A lone tyrosine is the only aromatic residue at the binding site on this phosphopantetheine-binding protein from the Terrabacteria group. It lies on a largely helical surface, among alanines, leucines and a few charged side chains. The binder was a 120-residue nanobody (VHH). All structures and outcomes described here were computed, and none was measured in an assay.

Target sequence: MNIPANTDAVRAYERLLVGLARAAGRQEQDRVLIETPLRDLGFESVSLVALYGAVERALGMEWSETVPQEALRSIAAMAVYLAETEGMPS

Starting nanobody: QVQLQESGGGLVQPGGSLRLSCAASGSISSMNFLGWYRQDPGKGRELVALINSGDNTIYAGSVKGRFTISRDNAKNTVYLEMSSLKPEDTAVYYCNALRFPGFGSAEEFWGQGTQVTVSS

Computed backbone of the complex, before any changes:
Amino acid sequence: MNIPANTDAVRAYERLLVGLARAAGRQEQDRVLIETPLRDLGFESVSLVALYGAVERALGMEWSETVPQEALRSIAAMAVYLAETEGMPS
Amino acid sequence: QVQLQESGGGLVQPGGSLRLSCAASGSISSMNFLGWYRQDPGKGRELVALINSGDNTIYAGSVKGRFTISRDNAKNTVYLEMSSLKPEDTAVYYCNALRFPGFGSAEEFWGQGTQVTVSS
């Protein structure tokens, strides 16, 4: 099921992920945090793993081994992915 | 419609402690996330603490080890225990609840905020 990029769920996940990025010390405006690739915000290999782990802990989930790399590139992409996958029955 | 109301804010000296409470008018057990945010004048709200339906917690780095989020589903209440308070913790603190019913929907509720002022 494809969920449009601007649904209520996508926007809510974006806000949650902005919160997690700010918790890790990123202070950019929300639009910059959402749209900018994580590497360009100063997330490096260790801090990327820490951010992905924070998401897993917050949502009570594990990232799939098959998750597309594009989905992990930015908060905007992650929000779409989470909105699409967290609404699926287990 | 769930309504959230914060209480427990106030003036406290550096190093002091406060307990914030957030009373919900409906069940919090169905919420995917419950959290506390804070806001300085002229800035956006920043995440302070988050708790999910499975009691996993996340804290902002600046409060880790000093603040504890918890909930009591029977009382429909979320708590923030704050200790070792610093002047930089001064802010309006907001309670937040978030539920994802599915199919692109989200239900989000905010309280009106409670002022915490840490000053000598």
């Amino acid at each position: 099921m494809n969920i449009p990029a601007n649904t209520d769920a996508v926007r809510a996940y974006e806000r949650l992920l902005v919160g997690l990025a700010r918790a890790a010390g990123r202070q950019e405006q929300d639009r910059v945090l959402i749209e900018t690739p994580l590497r360009d915000l100063g997330f490096e290999s260790v801090s990327l793993v820490a951010l992905y782990g924070a998401v897993e802990r917050a949502l009570g989930m594990e990232w799939s081994e098959t998750v597309p790399q594009e989905a992990l590139r930015s908060i905007a992409a992650m929000a779409v992915y989470l909105a699409e996958t967290e609404g699926m029955p287990s | 419609q769930v309504q959230l109301q914060e209480s427990g804010g106030g003036l406290v000296q550096p190093g002091g402690s406060l307990r914030l409470s957030c009373a919900a008018s409906g069940s919090i057990s169905s919420m995917n996330f419950l959290g506390w945010y804070r806001q300085d004048p002229g800035k956006g709200r920043e995440l302070v603490a988050l708790i999910n339906s499975g009691d996993n917690t996340i804290y902002a780095g600046s409060v880790k080890g000093r603040f504890t989020i918890s909930r009591d589903n029977a009382k429909n209440t979320v708590y923030l225990e704050m200790s070792s308070l610093k002047p930089e913790d001064t802010a309006v603190y907001y309670c937040n609840a978030l539920r994802f019913p599915g199919f692109g929907s989200a239900e989000e509720f905010w309280g009106q905020g409670t002022q915490v002022t840490v000053s000598s």

Residues are numbered sequentially along each chain, not by an antibody scheme. In the starting model, the nanobody's CDR3 loop lay mainly against target D8, A9, A12, Y13 and R15. CDR1 and CDR2 covered target L16, L20, A54 and R57 through L59, while the framework reached target G19 and A23. Each mutant was built from and compared with the incumbent, the best design up to that point.

## Mutant 1

T57->I/F100->V altered two loops. Binder T57 in CDR2 had hydrogen-bonded through its backbone to target R57, and binder F100 in CDR3 had rested on target A9, A12 and Y13. The mutant scored far below the starting design. It had no reliable predicted pose. Valine may be too short to cover the surface under the phenyl ring, although the two substitutions could not be separated.

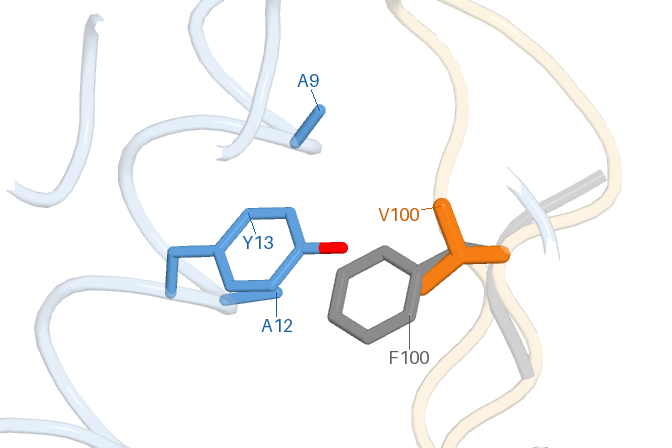
F100->V beside target A9, A12 and Y13, with the old side chain in gray, the new one in orange and target residues in blue. These views use one predicted model apiece and draw its polar contacts as dashes; a bond that most other predictions lack is treated as absent in the text.

## Mutant 2

F100->Y/F103->Y added a hydroxyl to two CDR3 rings, the first lying on target A9, A12 and Y13 and the second on target M1. The pair scored far below the incumbent, and its placement was uncertain. Burying a hydroxyl without a hydrogen-bond partner is costly, which could apply at either position.

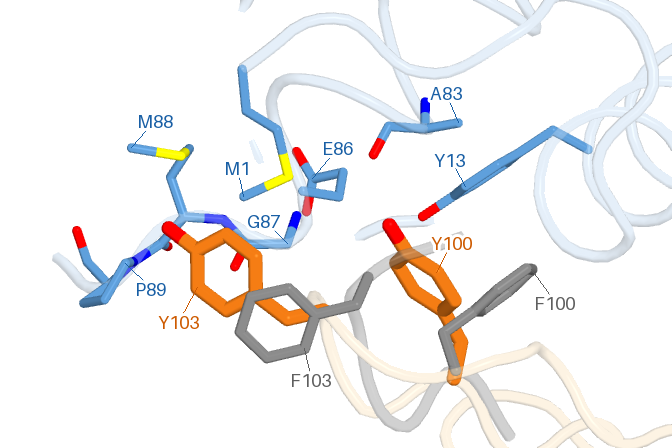
F100->Y/F103->Y, overlaid on the earlier pose, with target M1, Y13, G87 and M88.

## Mutant 3

E108->Y replaced the CDR3 glutamate that lay against target R15 and formed a salt bridge with it. This single substitution put the design far below the incumbent. No convincing complex emerged. Tyrosine can stack on arginine but carries no charge, so loss of the ion pair was a likely cause.

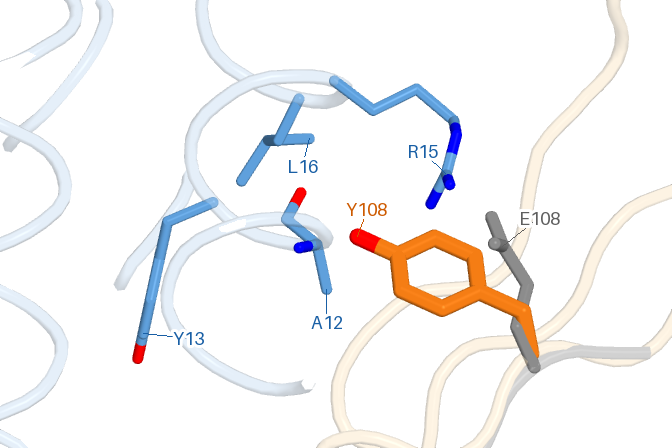
E108->Y, overlaid on the earlier pose, with target A12, Y13, R15 and L16.

## Mutant 4

F33->V/I58->V shortened two hydrophobic side chains. Binder F33 in CDR1 had contacted target L16, A58 and L59, and binder I58 in CDR2 had contacted target L20, A54, R57 and A58. The mutant scored above the incumbent and replaced it.

Binder V33 only grazed the former partners of F33, while V58 still packed against target L20 and R57. Binder N52 lost its hydrogen bond to the backbone of target A58, and binder L98 lost its packing on target A12. These reduced contacts did not explain the gain. Smaller side chains may have eased crowding, but neither substitution could be credited alone.

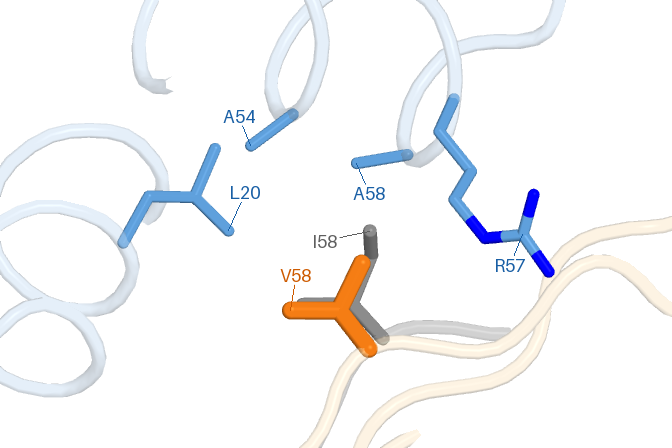
I58->V with target L20, A54, R57 and A58.

## Mutant 5

F103->I/G104->I changed neighboring CDR3 residues. In the incumbent's model, binder F103 only brushed target G87 and M88, and binder G104 made marginal contact with target N6, A9 and A83. The result scored above the incumbent, and both isoleucines were carried forward.

Binder I103 packed against target I3, G87 and M88. Binder I104 lay on target T7 and made backbone-to-backbone hydrogen bonds with target D8 and A9, as the glycine had in the starting model. Together, the branched side chains probably seated the loop more snugly.

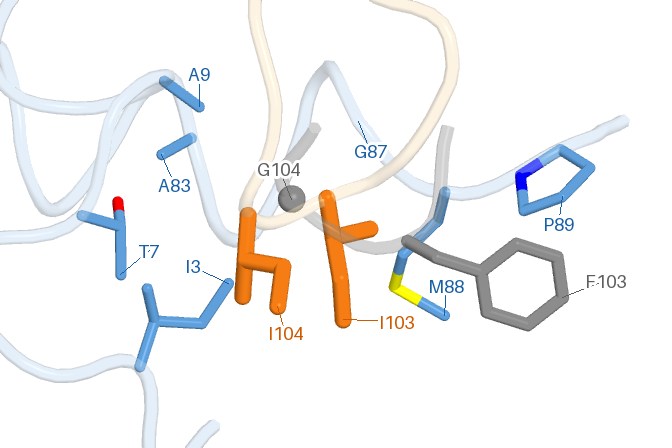
F103->I/G104->I with target I3, T7, A9, G87 and M88.

## Mutant 6

L50->T/G102->E removed a CDR2 leucine that sat on target L16 and a CDR3 glycine that skimmed target A9. The score fell far below the incumbent's.

Binder T50 scarcely reached target L16 and A58, and binder E102 scarcely reached target E86 and M88. Packing was also lost between binder L47 and target L20, binder F100 and target A9, and binder I104 and target T7. Threonine probably covered target L16 poorly, and giving up the glycine may have distorted CDR3.

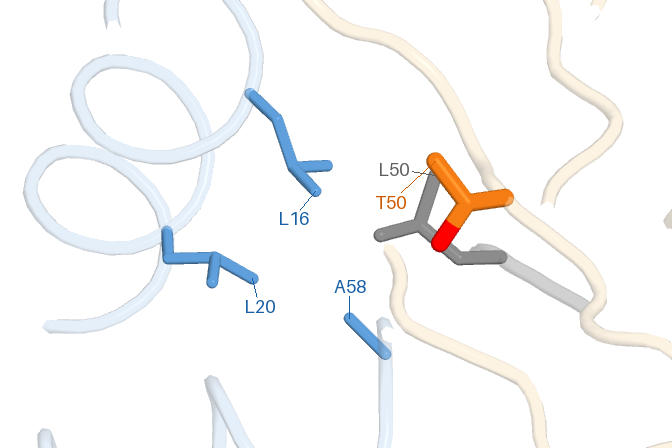
L50->T with target L16, L20 and A58.

## Mutant 7

V58->I/F100->Y restored the original CDR2 isoleucine and added a hydroxyl to the CDR3 ring. Binder V58 had touched target R57 and A58, and binder F100 target A9, A12 and Y13. This combination scored far below the incumbent, with no dependable pose. Since isoleucine had been compatible with the starting complex, the tyrosine was the stronger suspect.

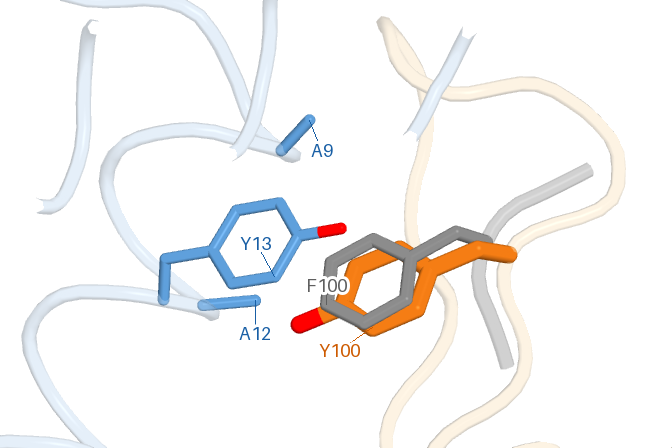
F100->Y, overlaid on the earlier pose, with target A9, A12 and Y13.

## Mutant 8

L50->W enlarged the CDR2 side chain that rested on target L16. The mutant came in far below the incumbent and could not be placed with confidence. The indole was probably too bulky for the space. Together with the threonine mutant, this suggested a need for a medium-sized hydrophobic residue.

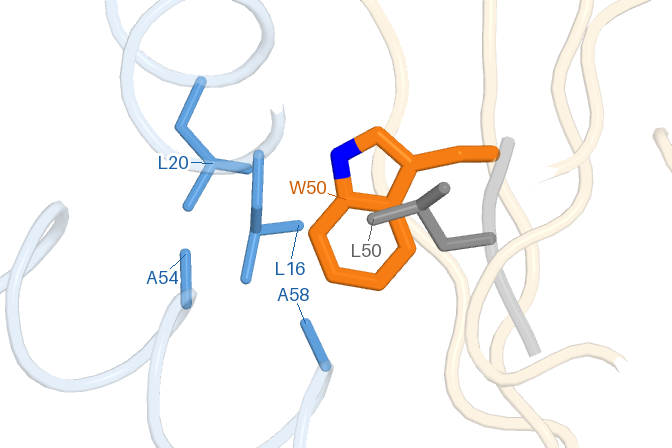
L50->W with target L16, L20, A54 and A58.

## Mutant 9

N56->S shortened a polar CDR2 residue that lay against target R57. It scored above the incumbent and was retained. Binder S56 contacted the same arginine, so no new partner accounted for the improvement. The smaller side chain may have fitted more easily beside the arginine or better suited the CDR2 turn.

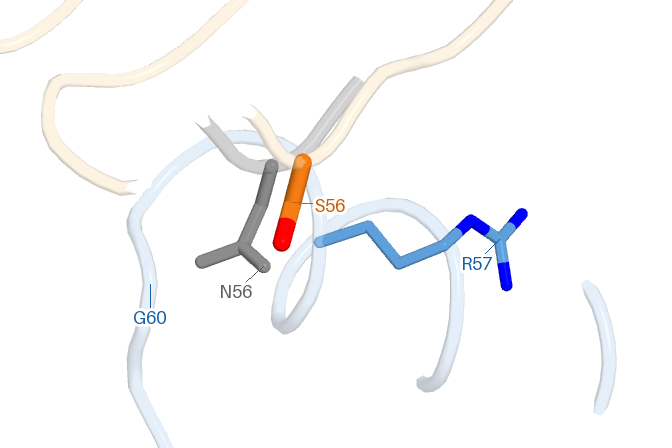
N56->S with target R57 and G60.

## Mutant 10

Y59->R/S105->Y changed two peripheral residues. Binder Y59 in CDR2 had been in slight contact with target A23, and binder S105 in CDR3 with target D8 and A9. The mutant scored far below the incumbent. Its pose was unresolved, and the sparse original contacts offered little explanation. A tyrosine at 105 may have crowded the adjacent backbone hydrogen bonds, or an arginine at 59 may have unsettled the nanobody itself.

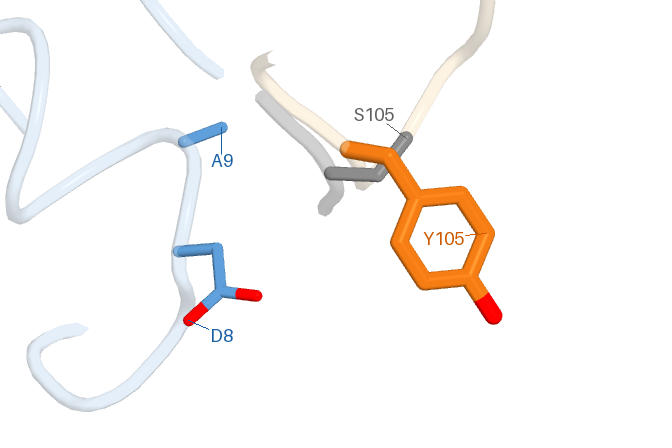
S105->Y, overlaid on the earlier pose, with target D8 and A9.

## Mutant 11

G102->N gave a side chain to the CDR3 glycine that grazed target A9. On its own, it dropped the design far below the incumbent and left no trustworthy pose. Glycine permits tight turns and backbone angles that other residues disfavor. A role in shaping the loop would fit both this result and the earlier glutamate mutant.

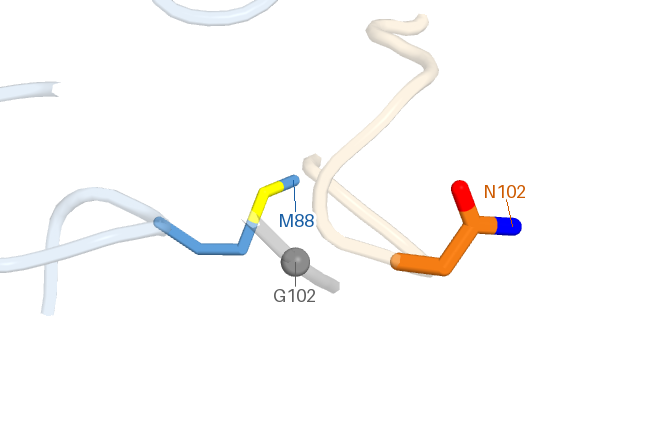
G102->N with target M88.

## Mutant 12

L98->I/G102->N paired the same asparagine with a leucine isomer in CDR3. Binder L98 had lightly touched target A12, and binder G102 target A9. The pair scored far below the incumbent, without a credible pose. Because G102->N had been enough to do this alone, little could be learned about isoleucine at 98.

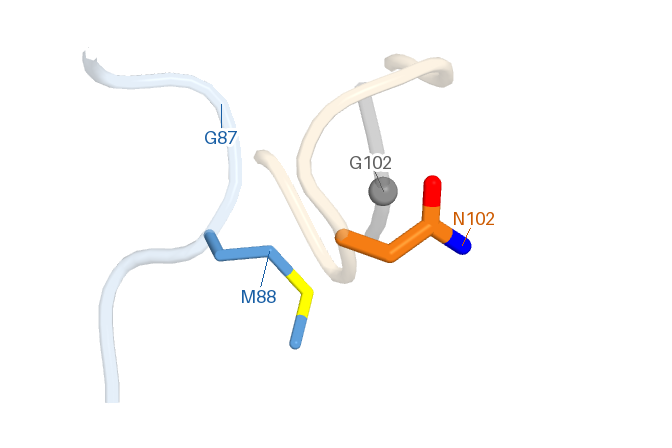
G102->N with target G87 and M88.

## Mutant 13

N52->G/T57->L altered two CDR2 hydrogen-bonding residues. Binder N52 had bonded to the backbone of target R57, and binder T57 had bonded to that arginine through its own backbone. The score was far below the incumbent's, and the binding mode was uncertain. Glycine removed the asparagine's amide, a plausible cause. Leucine kept the backbone groups at 57, so any effect there was probably indirect.

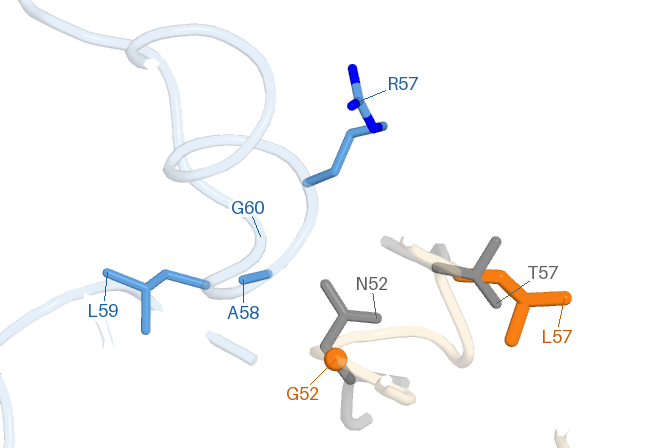
N52->G/T57->L with target R57, A58, L59 and G60.

## Mutant 14

F100->Y/S105->Y placed two tyrosines in CDR3, where binder F100 had covered target A9, A12 and Y13 and binder S105 had skimmed target D8 and A9. The mutant scored far below the incumbent. No pose was well supported. Each substitution had already appeared in a low-scoring pair, and either could have crowded this part of the target helix.

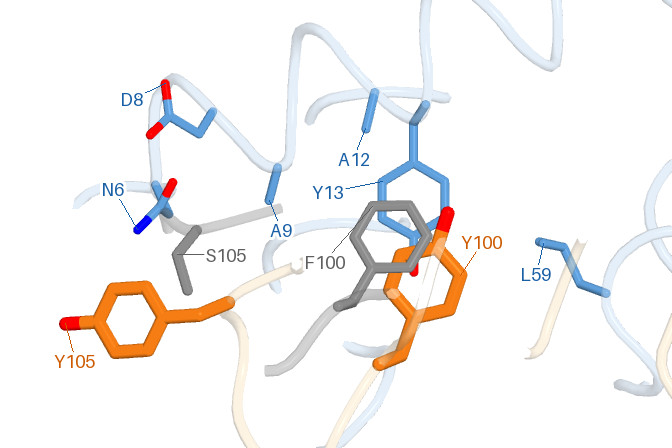
F100->Y/S105->Y with target D8, A9, A12 and Y13.

## Mutant 15

F100->P changed only the CDR3 ring lying on target A9, A12 and Y13. It scored far below the incumbent.

The nanobody shifted, leaving binder P100 in faint contact with target G87. Binder V58 lost its packing on target A54, I103 on target G87, and I104 on target T7. The spread of these losses suggested that the phenyl ring anchored the whole interface, although proline's constraint on the backbone may also have contributed.

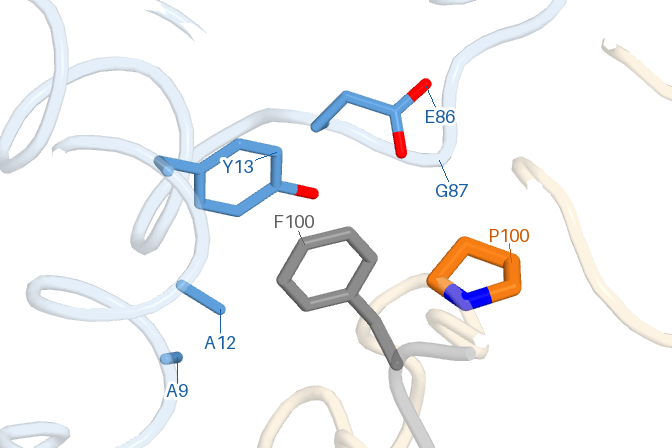
F100->P with target A9, A12, Y13, E86 and G87.

## Mutant 16

N52->G/S56->W replaced the CDR2 asparagine bonded to the backbone of target R57 and the serine lying against that arginine. The design landed far below the incumbent, with no reliable placement. The missing hydrogen bond, the bulk of tryptophan or both could have been responsible.

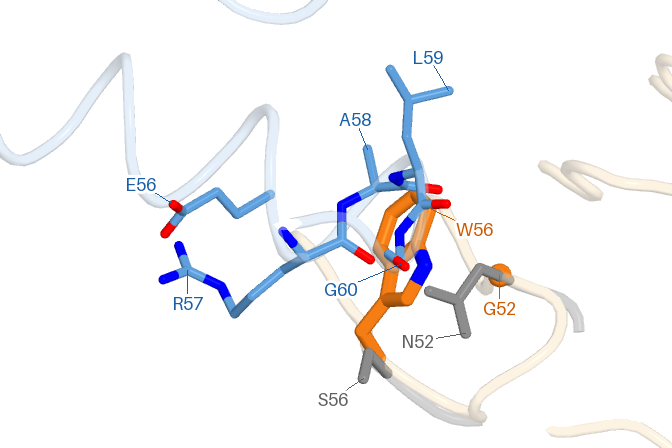
N52->G/S56->W, overlaid on the earlier pose, with target E56, R57, A58 and G60.

## Mutant 17

N52->Y/S56->Q enlarged the same two CDR2 residues, both in contact with target R57. This mutant also scored far below the incumbent and lacked a convincing pose. Tyrosine was unlikely to reproduce the asparagine's short hydrogen bond to the target backbone, and glutamine added length where shortening had helped. Their separate effects remained unknown.

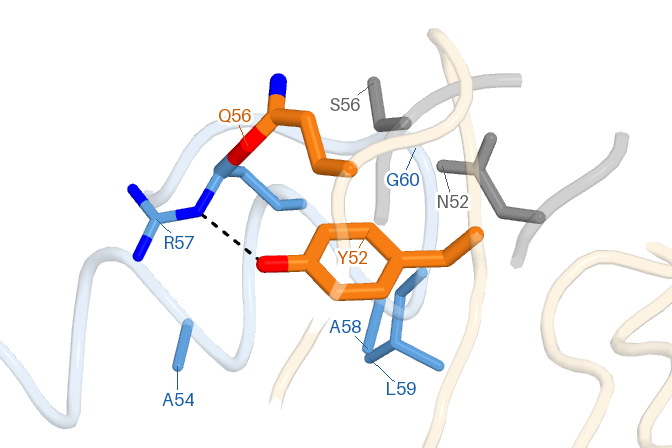
N52->Y/S56->Q with target A54, R57, A58 and L59.

## Mutant 18

V33->I/F100->Y lengthened the CDR1 valine that grazed target L16, A58 and L59, and added a hydroxyl to the CDR3 ring on target A9, A12 and Y13. The outcome was a score far below the incumbent's, with the pose in doubt. Every mutant carrying F100->Y had now scored far lower, which implicated the hydroxyl, although that substitution was never made alone.

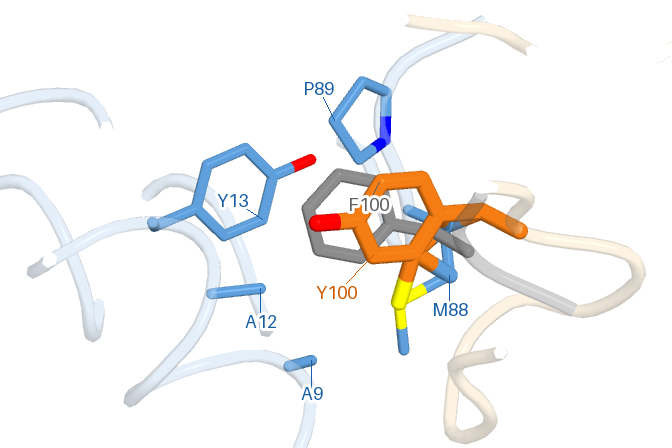
F100->Y with target A9, A12, Y13, M88 and P89.

## Final design

The best design was mutant 9, carrying F33->V/N56->S/I58->V/F103->I/G104->I. It scored far above the starting nanobody, and its interface was predicted with confidence.

Final nanobody: QVQLQESGGGLVQPGGSLRLSCAASGSISSMNVLGWYRQDPGKGRELVALINSGDSTVYAGSVKGRFTISRDNAKNTVYLEMSSLKPEDTAVYYCNALRFPGIISAEEFWGQGTQVTVSS

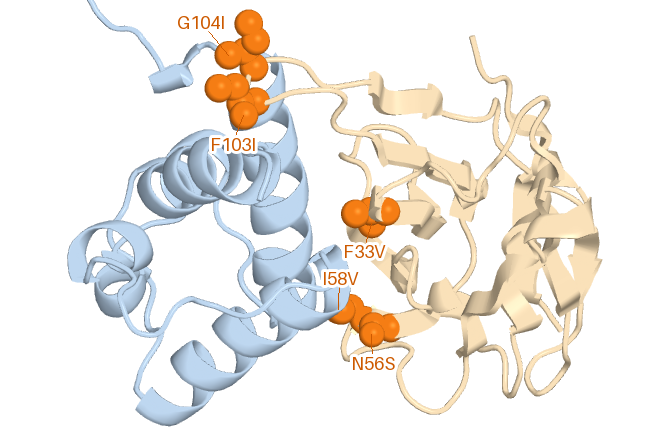
The final complex, with the target in pale blue, the binder in pale orange and side chains that differ from the start as orange spheres.

## What the target wants from a binder

In CDR3, the predictions favored phenylalanine at 100 over target A9, A12 and Y13, and glutamate at 108 opposite target R15. They also favored glycine at 102, probably for loop shape. Isoleucines at 103 and 104, introduced together, covered target G87, M88 and T7, with the backbone of 104 bonded to target D8 and A9.

Elsewhere, the models favored modest side chains: leucine at binder position 50 on target L16, serine at 56 against target R57, and the valine pair at 33 and 58, the latter on target L20, A54, R57 and A58. Binder N52 and T57 supplied hydrogen bonds to target R57, though neither was varied alone. Framework L47, A60 and G61 completed the interface at target G19, L20 and A23 and were not varied.

The clearest substitutions to avoid, each strongly disfavored on its own, were L50->W, F100->P, G102->N and E108->Y. Evidence from pairs also argued against tyrosine at binder positions 100 and 105, replacing N52, and large residues at 56. Overall, predicted binding favored compact hydrophobic packing around one phenyl ring, with the salt bridge and backbone hydrogen bonds preserved.